# Antibody Fv variants against a cellobiose-specific PTS IIA component

The target is the cellobiose-specific IIA component of a Bacillota phosphotransferase system (PTS).

Target sequence: MNNEMTTVAMQMILHAGDARTYIVEALQNIKIFNFEVAKEKIAQAEKELIEAHQTQTKVLQEEANGMKHELYVLFIHAQDTLMTIKSEYELARQLIEIFESIDERLKKVGV

Starting Fv, numbered sequentially along each chain: VH: QVQLVQSGAEVKKPGASVKVSCKASGYTFTDHYIHWVRQAPGQGLEWMGYINPKDGNTKYAQNFQDRVTMTRDTSISTAYMELSRLRSDDTAVYYCARALRVGSPDSPFAYWGQGTTVTVSS VL: DIVMSQSPSSLSASVGDRVTITCKSSQSIVNDLYQFNLLAWYQQKPGKSPKLLIYWALLRASGVPDRFSGSGSGTDFTLTISSLQPEDFATYYCQQSLRGSTFGQGTKLEIK

Modelled complex:
């Protein structure tokens, strides 16, 4: 297995995994209406996803410059993991906005 | 600059207890598990257990299950390991170590405290 | 429960030598989800804390020189130092972290 591609895949999975932990924590804070902490956790998740994406982008740029990379099962798995967690991140961001809006409406009627 | 700073050396008598502290800085204390590892003189590394600082959940190695208690105080970013009913073969250097990954105990120990020497003698 | 067996227990070598240390686990330490080997290598010098060298069997930790490399999978793992330097004389430990943690007994690397 190409050591460079293995390193990229493992680092993508590392950062994507840390991002997912932060996303889960953000959702837990939504459940108790702690939206400030939820937003902080989403920002931490975004930071990790940026790191994972930078690793992926490096490979794409090398291929655009003519460098050949063999396709490995581990890298495909890392790519799938990253895209799945990015989707979870985007959904969690929207859930924060939705429930904060609902909470504000509830406060206006005295609850 | 992640740093783990441990409490100072201890001398104890058999049957006593010792409580070692590990103060964390340079990261969000509740994001990473803290592990405890000891090393008797001239011997290898022996894992004792971990604590999740977020919720206080612990797992202890079987050899220590009935004598070790791991706790933390999140207000001062500090983890603790207490070993009771000390024996002379508990003489060792005790290390705290931080797991690499966020929210996972099953990762390598990227950062280590400086170690705390505990001597148990009569 | 997972036993980690290192060999050799001690080793004499000269500066510039290629050194190989092996570690065997009593059972597979592969993470089912990602197929990573949950094996790490640590270096420890007298009076100092252990230092992470290699994790997931293959990855060098930050700041670790290129002469250190890890290989292996499943139950059989190897740490290689391609050209031994004076600062590499130390004790080396492997570690599994699949559930809980277990260290090998150590390999002391001495100057010949």
């Amino acid at each position: 297995m190409n050591n460079e591609m293995t390193t990229v895949a493992m680092q993508m999975i590392l950062h994507a995994g840390d991002a997912r932990t932060y996303i889960v924590e953000a959702l837990q804070n939504i459940k108790i209406f702690n939206f400030e902490v939820a937003k902080e956790k989403i920002a931490q998740a975004e930071k990790e996803l940026i790191e994972a994406h930078q690793t992926q982008t490096k490979v794409l740029q090398e291929e655009a410059n003519g460098m050949k990379h063999e396709l490995y099962v581990l890298f495909i798995h890392a790519q799938d993991t990253l895209m799945t967690i990015k989707s979870e991140y985007e959904l969690a961001r929207q859930l924060i906005e939705i429930f904060e809006s609902i909470d504000e409406r509830l406060k206006k009627v005295g609850v | 600059q992640v740093q783990l700073v441990q409490s100072g050396a201890e001398v104890k008598k058999p049957g006593a207890s010792v409580k070692v502290s590990c103060k964390a800085s340079g990261y969000t204390f509740t994001d990473h598990y803290i592990h405890w590892v000891r090393q008797a003189p001239g011997q290898g590394l022996e894992w004792m257990g971990y604590i999740n600082p977020k919720d206080g959940n612990t797992k202890y190695a079987q050899n220590f299950q009935d004598r070790v208690t791991m706790t933390r105080d999140t207000s001062i970013s500090t983890a603790y390991m207490e070993l009771s009913r000390l024996r002379s073969d508990d003489t060792a250097v005790y290390y705290c170590a931080r797991a690499l990954r966020v929210g996972s105990p099953d990762s390598p120990f990227a950062y280590w405290g400086q170690g705390t020497t505990v001597t148990v003698s009569s | 429960d997972i036993v980690m067996s290192q060999s050799p227990s001690s080793l004499s070598a000269s500066v510039g030598d290629r050194v190989t240390i092996t570690c065997k686990s009593s059972q597979s330490i592969v993470n089912d989800l990602y197929q990573f080997n949950l094996l790490a290598w640590y270096q420890q010098k007298p009076g100092k804390s252990p230092k992470l060298l290699i994790y997931w069997a293959l990855l060098r930790a930050s700041g670790v020189p290129d002469r250190f490399s890890g290989s292996g999978s499943g139950t059989d793992f190897t740490l290689t130092i391609s050209s031994l330097q004076p600062e590499d004389f130390a004790t080396y430990y492997c570690q599994q972290s699949l559930r809980g943690s277990t260290f090998g007994q150590g390999t002391k690397l001495e100057i010949k």

None of these binders has been made or assayed; all structures and binding outcomes are predictions.

## Variant 1: asparagine in place of heavy-chain Arg101, serine and valine in place of light-chain Phe36 and Trp56

This triple mutation severely compromises predicted affinity relative to the starting Fv, which remains the template (the best design so far). In the template, Arg101 rests against target Leu14, Phe36 against target Met10, Ile13 and Leu74, and Trp56 against Met10 and Leu14. The variant has no reliable pose, but its smaller side chains probably leave this hydrophobic patch poorly covered.

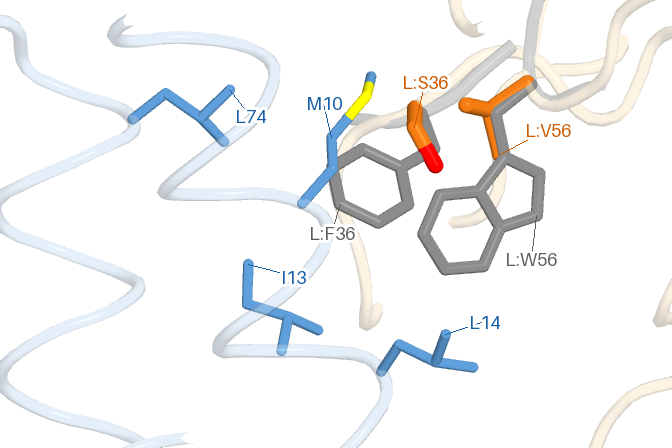
Light-chain Ser36 and Val56 are overlaid on the template pose near target Met10, Ile13 and Leu14, with old side chains gray, new ones orange and target residues blue. Each close-up shows one of several predicted models, with close polar atoms joined by dashes; the description keeps to bonds found in a majority of the models.

## Variant 2: glutamine and isoleucine in place of light-chain Trp56 and Leu59

In silico, this pair should lower affinity sharply. The template's Leu59 lies against target Thr7 and shares target Met10 with Trp56. The variant cannot be placed with confidence, so contacts do not explain the loss.

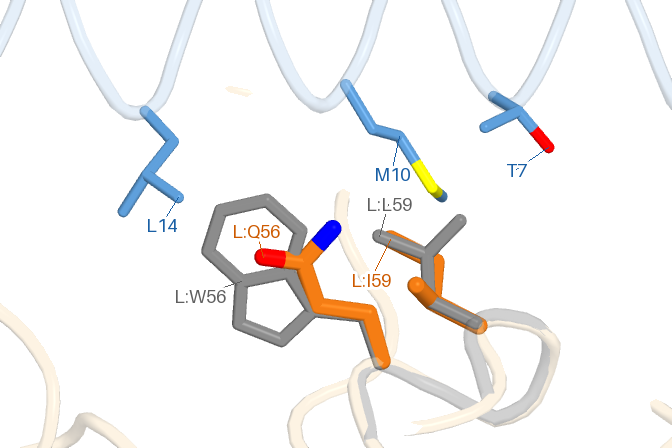
Light-chain Gln56 and Ile59 are overlaid on the template pose near target Thr7, Met10 and Leu14.

## Variant 3: tyrosine in place of heavy-chain Val102, valine and arginine in place of light-chain Trp56 and Leu59

In this variant, the binder's modelled hold is much weaker. Val102, in CDR-H3, nestles among target Asp18, Thr21 and Tyr22, and its backbone hydrogen-bonds to Asp18. The new contacts are uncertain: tyrosine may crowd that site, or the light-chain mutations may disturb packing around target Met10.

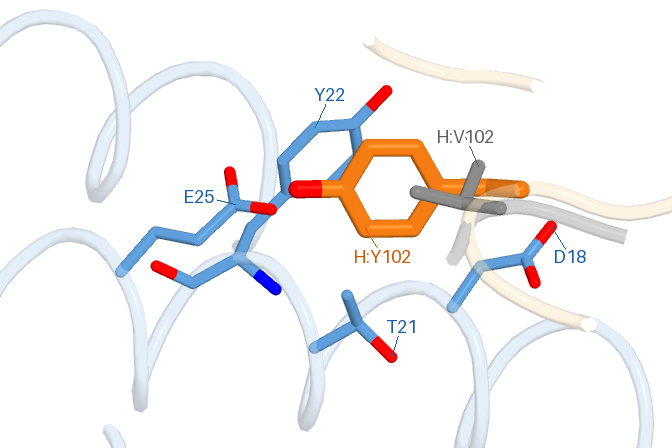
Heavy-chain Tyr102 is overlaid on the template pose near target Asp18, Thr21 and Tyr22.

## Variant 4: leucine and arginine in place of heavy-chain Asp31 and Lys54, glutamate in place of light-chain Leu59

Computationally, this variant binds very unfavorably compared with the template. There, Asp31 hydrogen-bonds to target Tyr22 and forms a salt bridge with target Lys41, while Lys54 pairs with target Glu25. Leucine cannot make aspartate's polar bonds, a plausible cost, though no dependable pose confirms it.

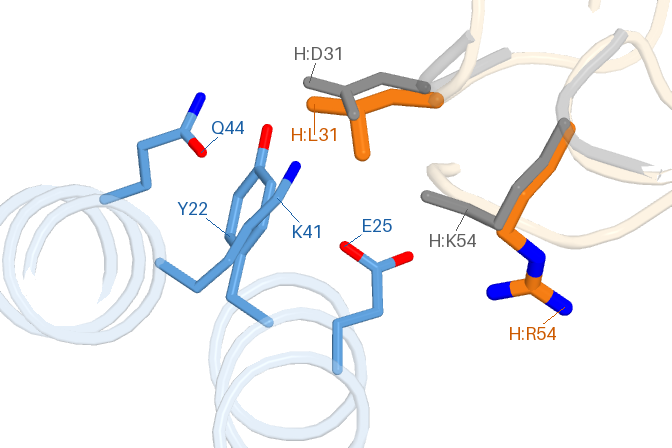
Heavy-chain Leu31 and Arg54 are overlaid on the template pose near target Tyr22, Glu25 and Lys41.

## Variant 5: glutamate and leucine in place of heavy-chain Asp31 and Val102, leucine in place of light-chain Tyr34

With these mutations, the binder is predicted to underperform the template badly, and its placement is unclear. Both heavy-chain replacements keep their chemistry but grow longer, perhaps spoiling the fit around target Tyr22. The aromatic Tyr34, which meets target Ile13 and His77, is also gone.

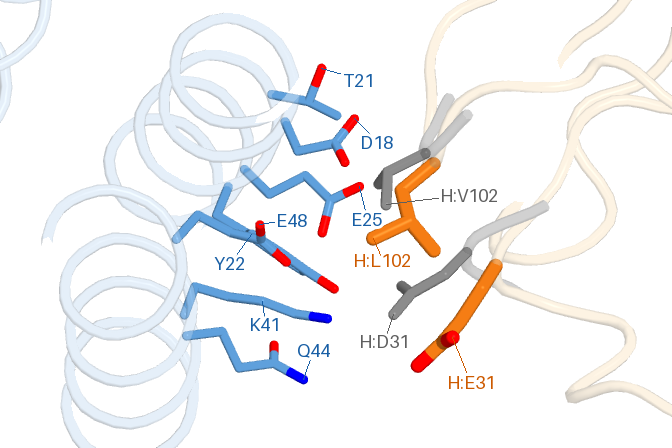
Heavy-chain Glu31 and Leu102 appear with target Asp18, Tyr22, Glu25 and Lys41.

## Variant 6: proline in place of heavy-chain Val102, tyrosine and proline in place of light-chain Val30 and Asp32

Benchmarked against the template, this variant ranks far lower for predicted binding. Neither Val30 nor Asp32 consistently touches the target. No clear pose emerges, but the prolines may distort their loops, including the backbone that Val102 presents to target Asp18.

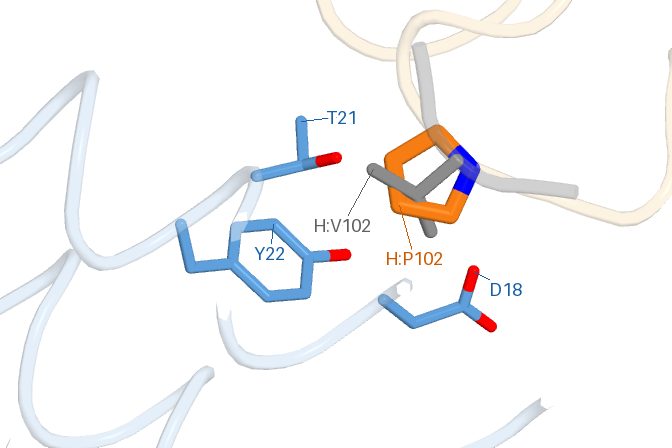
Heavy-chain Pro102 appears with target Asp18, Thr21 and Tyr22.

## Variant 7: valine and phenylalanine in place of light-chain Leu33 and Leu58

This double mutation greatly compromises expected affinity. Leu33 makes no lasting target contact, and Leu58 only grazes target Thr6 and Met10. These slight contacts do not explain the drop, and the variant's own are unresolved.

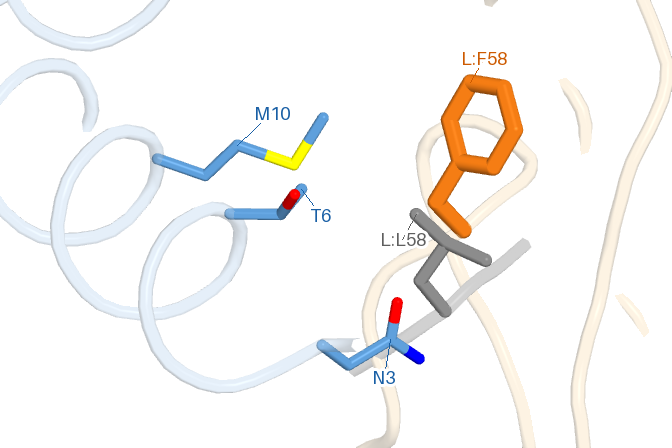
Light-chain Phe58 appears with target Asn3, Thr6 and Met10.

## Variant 8: serine in place of heavy-chain Val102, aspartate and tyrosine in place of light-chain Trp56 and Leu58

In silico, these mutations should lower affinity steeply. Serine offers target Thr21 and Tyr22 less nonpolar surface than valine, and aspartate would bring charge beside target Met10 and Leu14. Without a trustworthy pose, both explanations remain inferences.

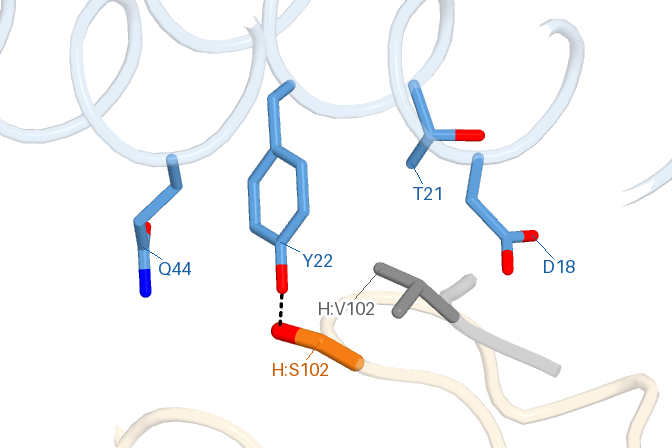
Heavy-chain Ser102 appears with target Asp18, Thr21 and Tyr22.

## Variant 9: asparagine in place of heavy-chain Asp106, glutamate and isoleucine in place of light-chain Leu33 and Leu59

In this variant, the binder's predicted hold is stronger. Ile59, in CDR-L2, keeps leucine's contacts with target Thr7 and Met10 and adds target Gln11, so its branching may suit this helix. The other mutated positions make no steady target contact before or after, but could matter indirectly, especially as Ile59 also appears in variant 2. All three mutations enter the template.

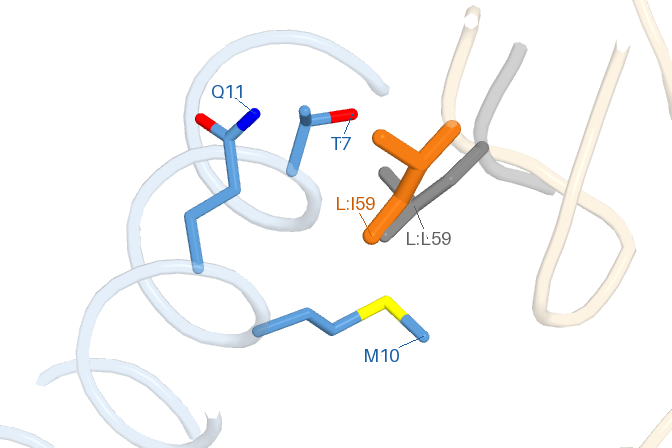
Light-chain Ile59 appears with target Thr7, Met10 and Gln11.

## Variant 10: valine in place of heavy-chain Leu100, arginine in place of light-chain Tyr34

Computationally, this variant binds far less favorably than the new template. There, Leu100 leans on target Leu14, and Tyr34 on target Ile13 and His77. The new geometry is uncertain, but shortening one side chain and charging the other may erode hydrophobic packing.

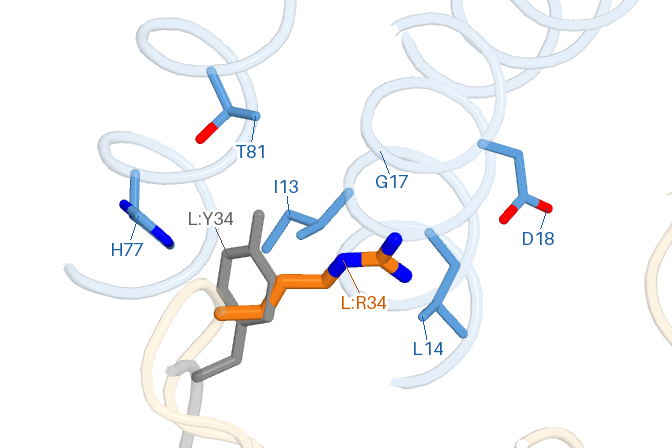
Light-chain Arg34 appears with target Ile13, Leu14, Asp18 and His77.

## Variant 11: proline in place of heavy-chain Asp31, tryptophan in place of light-chain Leu58

With this pair, the binder is predicted to fall well short of the template and finds no convincing pose. Proline removes the carboxylate of a residue bonded to target Tyr22, Lys41 and Gln44. Tryptophan adds bulk where leucine merely brushes target Thr6, Thr7 and Met10. Either could be responsible.

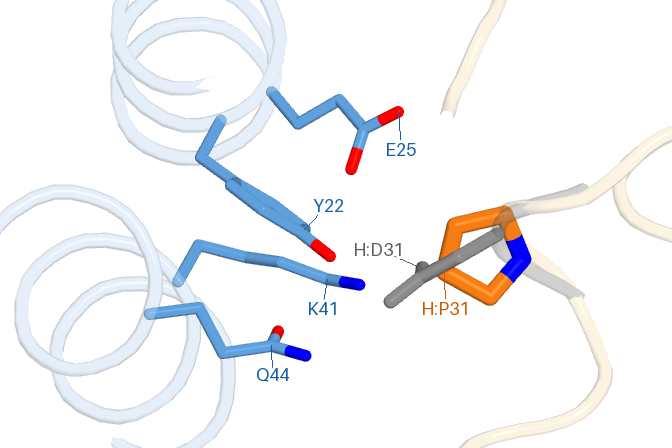
Heavy-chain Pro31 is overlaid on the template pose near target Tyr22, Lys41 and Gln44.

## Variant 12: alanine in place of heavy-chain Gly103, tyrosine in place of light-chain Phe36

Benchmarked against the template, this variant ranks lower for computed binding. Alanine, like glycine, only skims target Thr21. Tyr36 retains target Met10 but loses phenylalanine's contacts with target Ile13 and Leu74, suggesting that a hydroxyl suits this nonpolar site poorly.

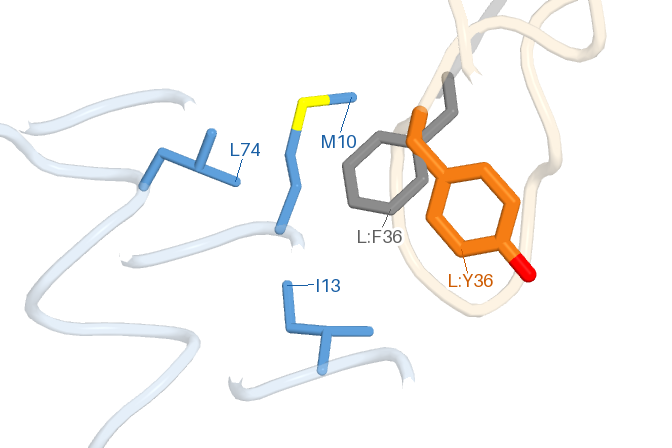
Light-chain Tyr36 appears with target Met10, Ile13 and Leu74.

## Variant 13: aspartate and glutamine in place of light-chain Asn31 and Trp56

This double mutation boosts predicted affinity. Gln56 keeps target Met10 but gives up target Leu14, which light-chain Phe36 now reaches, while heavy-chain Arg101 gains packing against target Asp18. Light-chain position 31 has no stable target contact either way. The interface may settle better around the smaller glutamine, though variant 2 suggests that any benefit depends on accompanying mutations. Both mutations join the template.

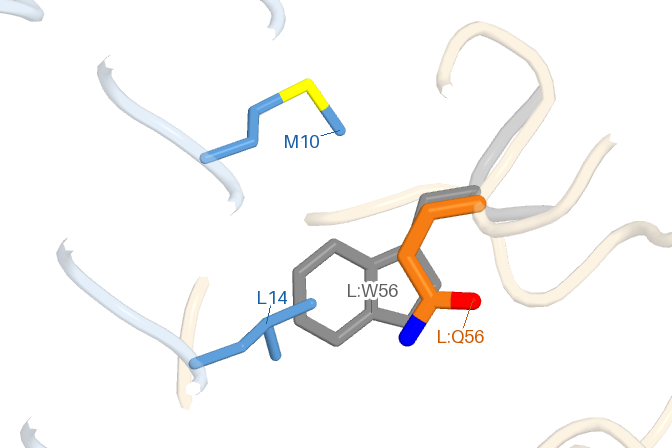
Light-chain Gln56 appears with target Met10 and Leu14.

## Variant 14: serine in place of heavy-chain Arg101, tyrosine and valine in place of light-chain Phe36 and Ile59

In silico, this combination should lower affinity drastically. Serine cannot reproduce Arg101's salt bridge with target Asp18, tyrosine again adds polarity near target Ile13, and valine may reach less of target Thr7, Met10 and Gln11. No reliable pose distinguishes these possible causes.

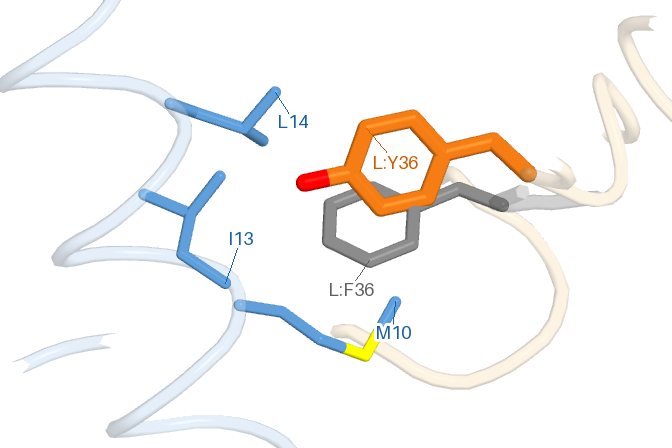
Light-chain Tyr36 is overlaid on the template pose near target Met10, Ile13 and Leu14.

## The final design and what the target favors

Variant 13 is best overall, with far better predicted binding than the start and a moderately confident interface. It carries heavy-chain Asn106 and light-chain Asp31, Glu33, Gln56 and Ile59.

Final sequence: VH: QVQLVQSGAEVKKPGASVKVSCKASGYTFTDHYIHWVRQAPGQGLEWMGYINPKDGNTKYAQNFQDRVTMTRDTSISTAYMELSRLRSDDTAVYYCARALRVGSPNSPFAYWGQGTTVTVSS VL: DIVMSQSPSSLSASVGDRVTITCKSSQSIVDDEYQFNLLAWYQQKPGKSPKLLIYQALIRASGVPDRFSGSGSGTDFTLTISSLQPEDFATYYCQQSLRGSTFGQGTKLEIK

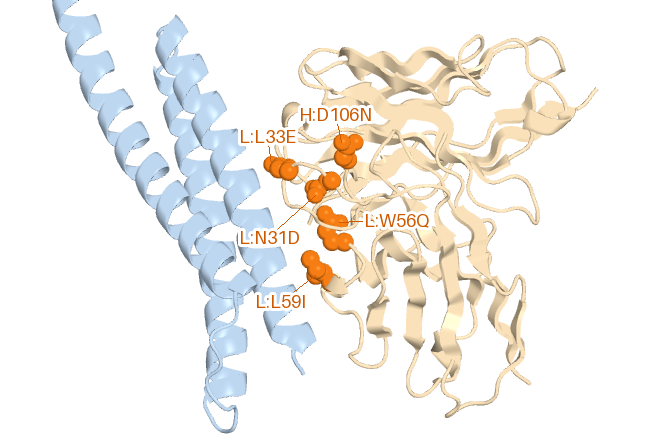
The final complex shows the target in pale blue and the binder in pale orange, with side chains changed from the start as orange spheres.

On the light chain, the predictions favor largely nonpolar packing: aromatic Tyr34 and Phe36 over target Ile13 and Leu14, Leu58 on target Met10, and branched Ile59 across target Thr7, Met10 and Gln11. Position 56 also meets Met10 but need not be aromatic in the final background.

On the heavy chain, they favor compact Val102 beside target Asp18, Thr21 and Tyr22, along with complementary charges: Asp31 for target Lys41, Lys54 for target Glu25, and Arg101 for target Asp18.

They disfavor combinations that remove those charges, replace heavy-chain Val102, introduce loop prolines, make light-chain position 36 more polar or put an aromatic ring at light-chain position 58. Because every variant carries several mutations, each single-position preference is an inference.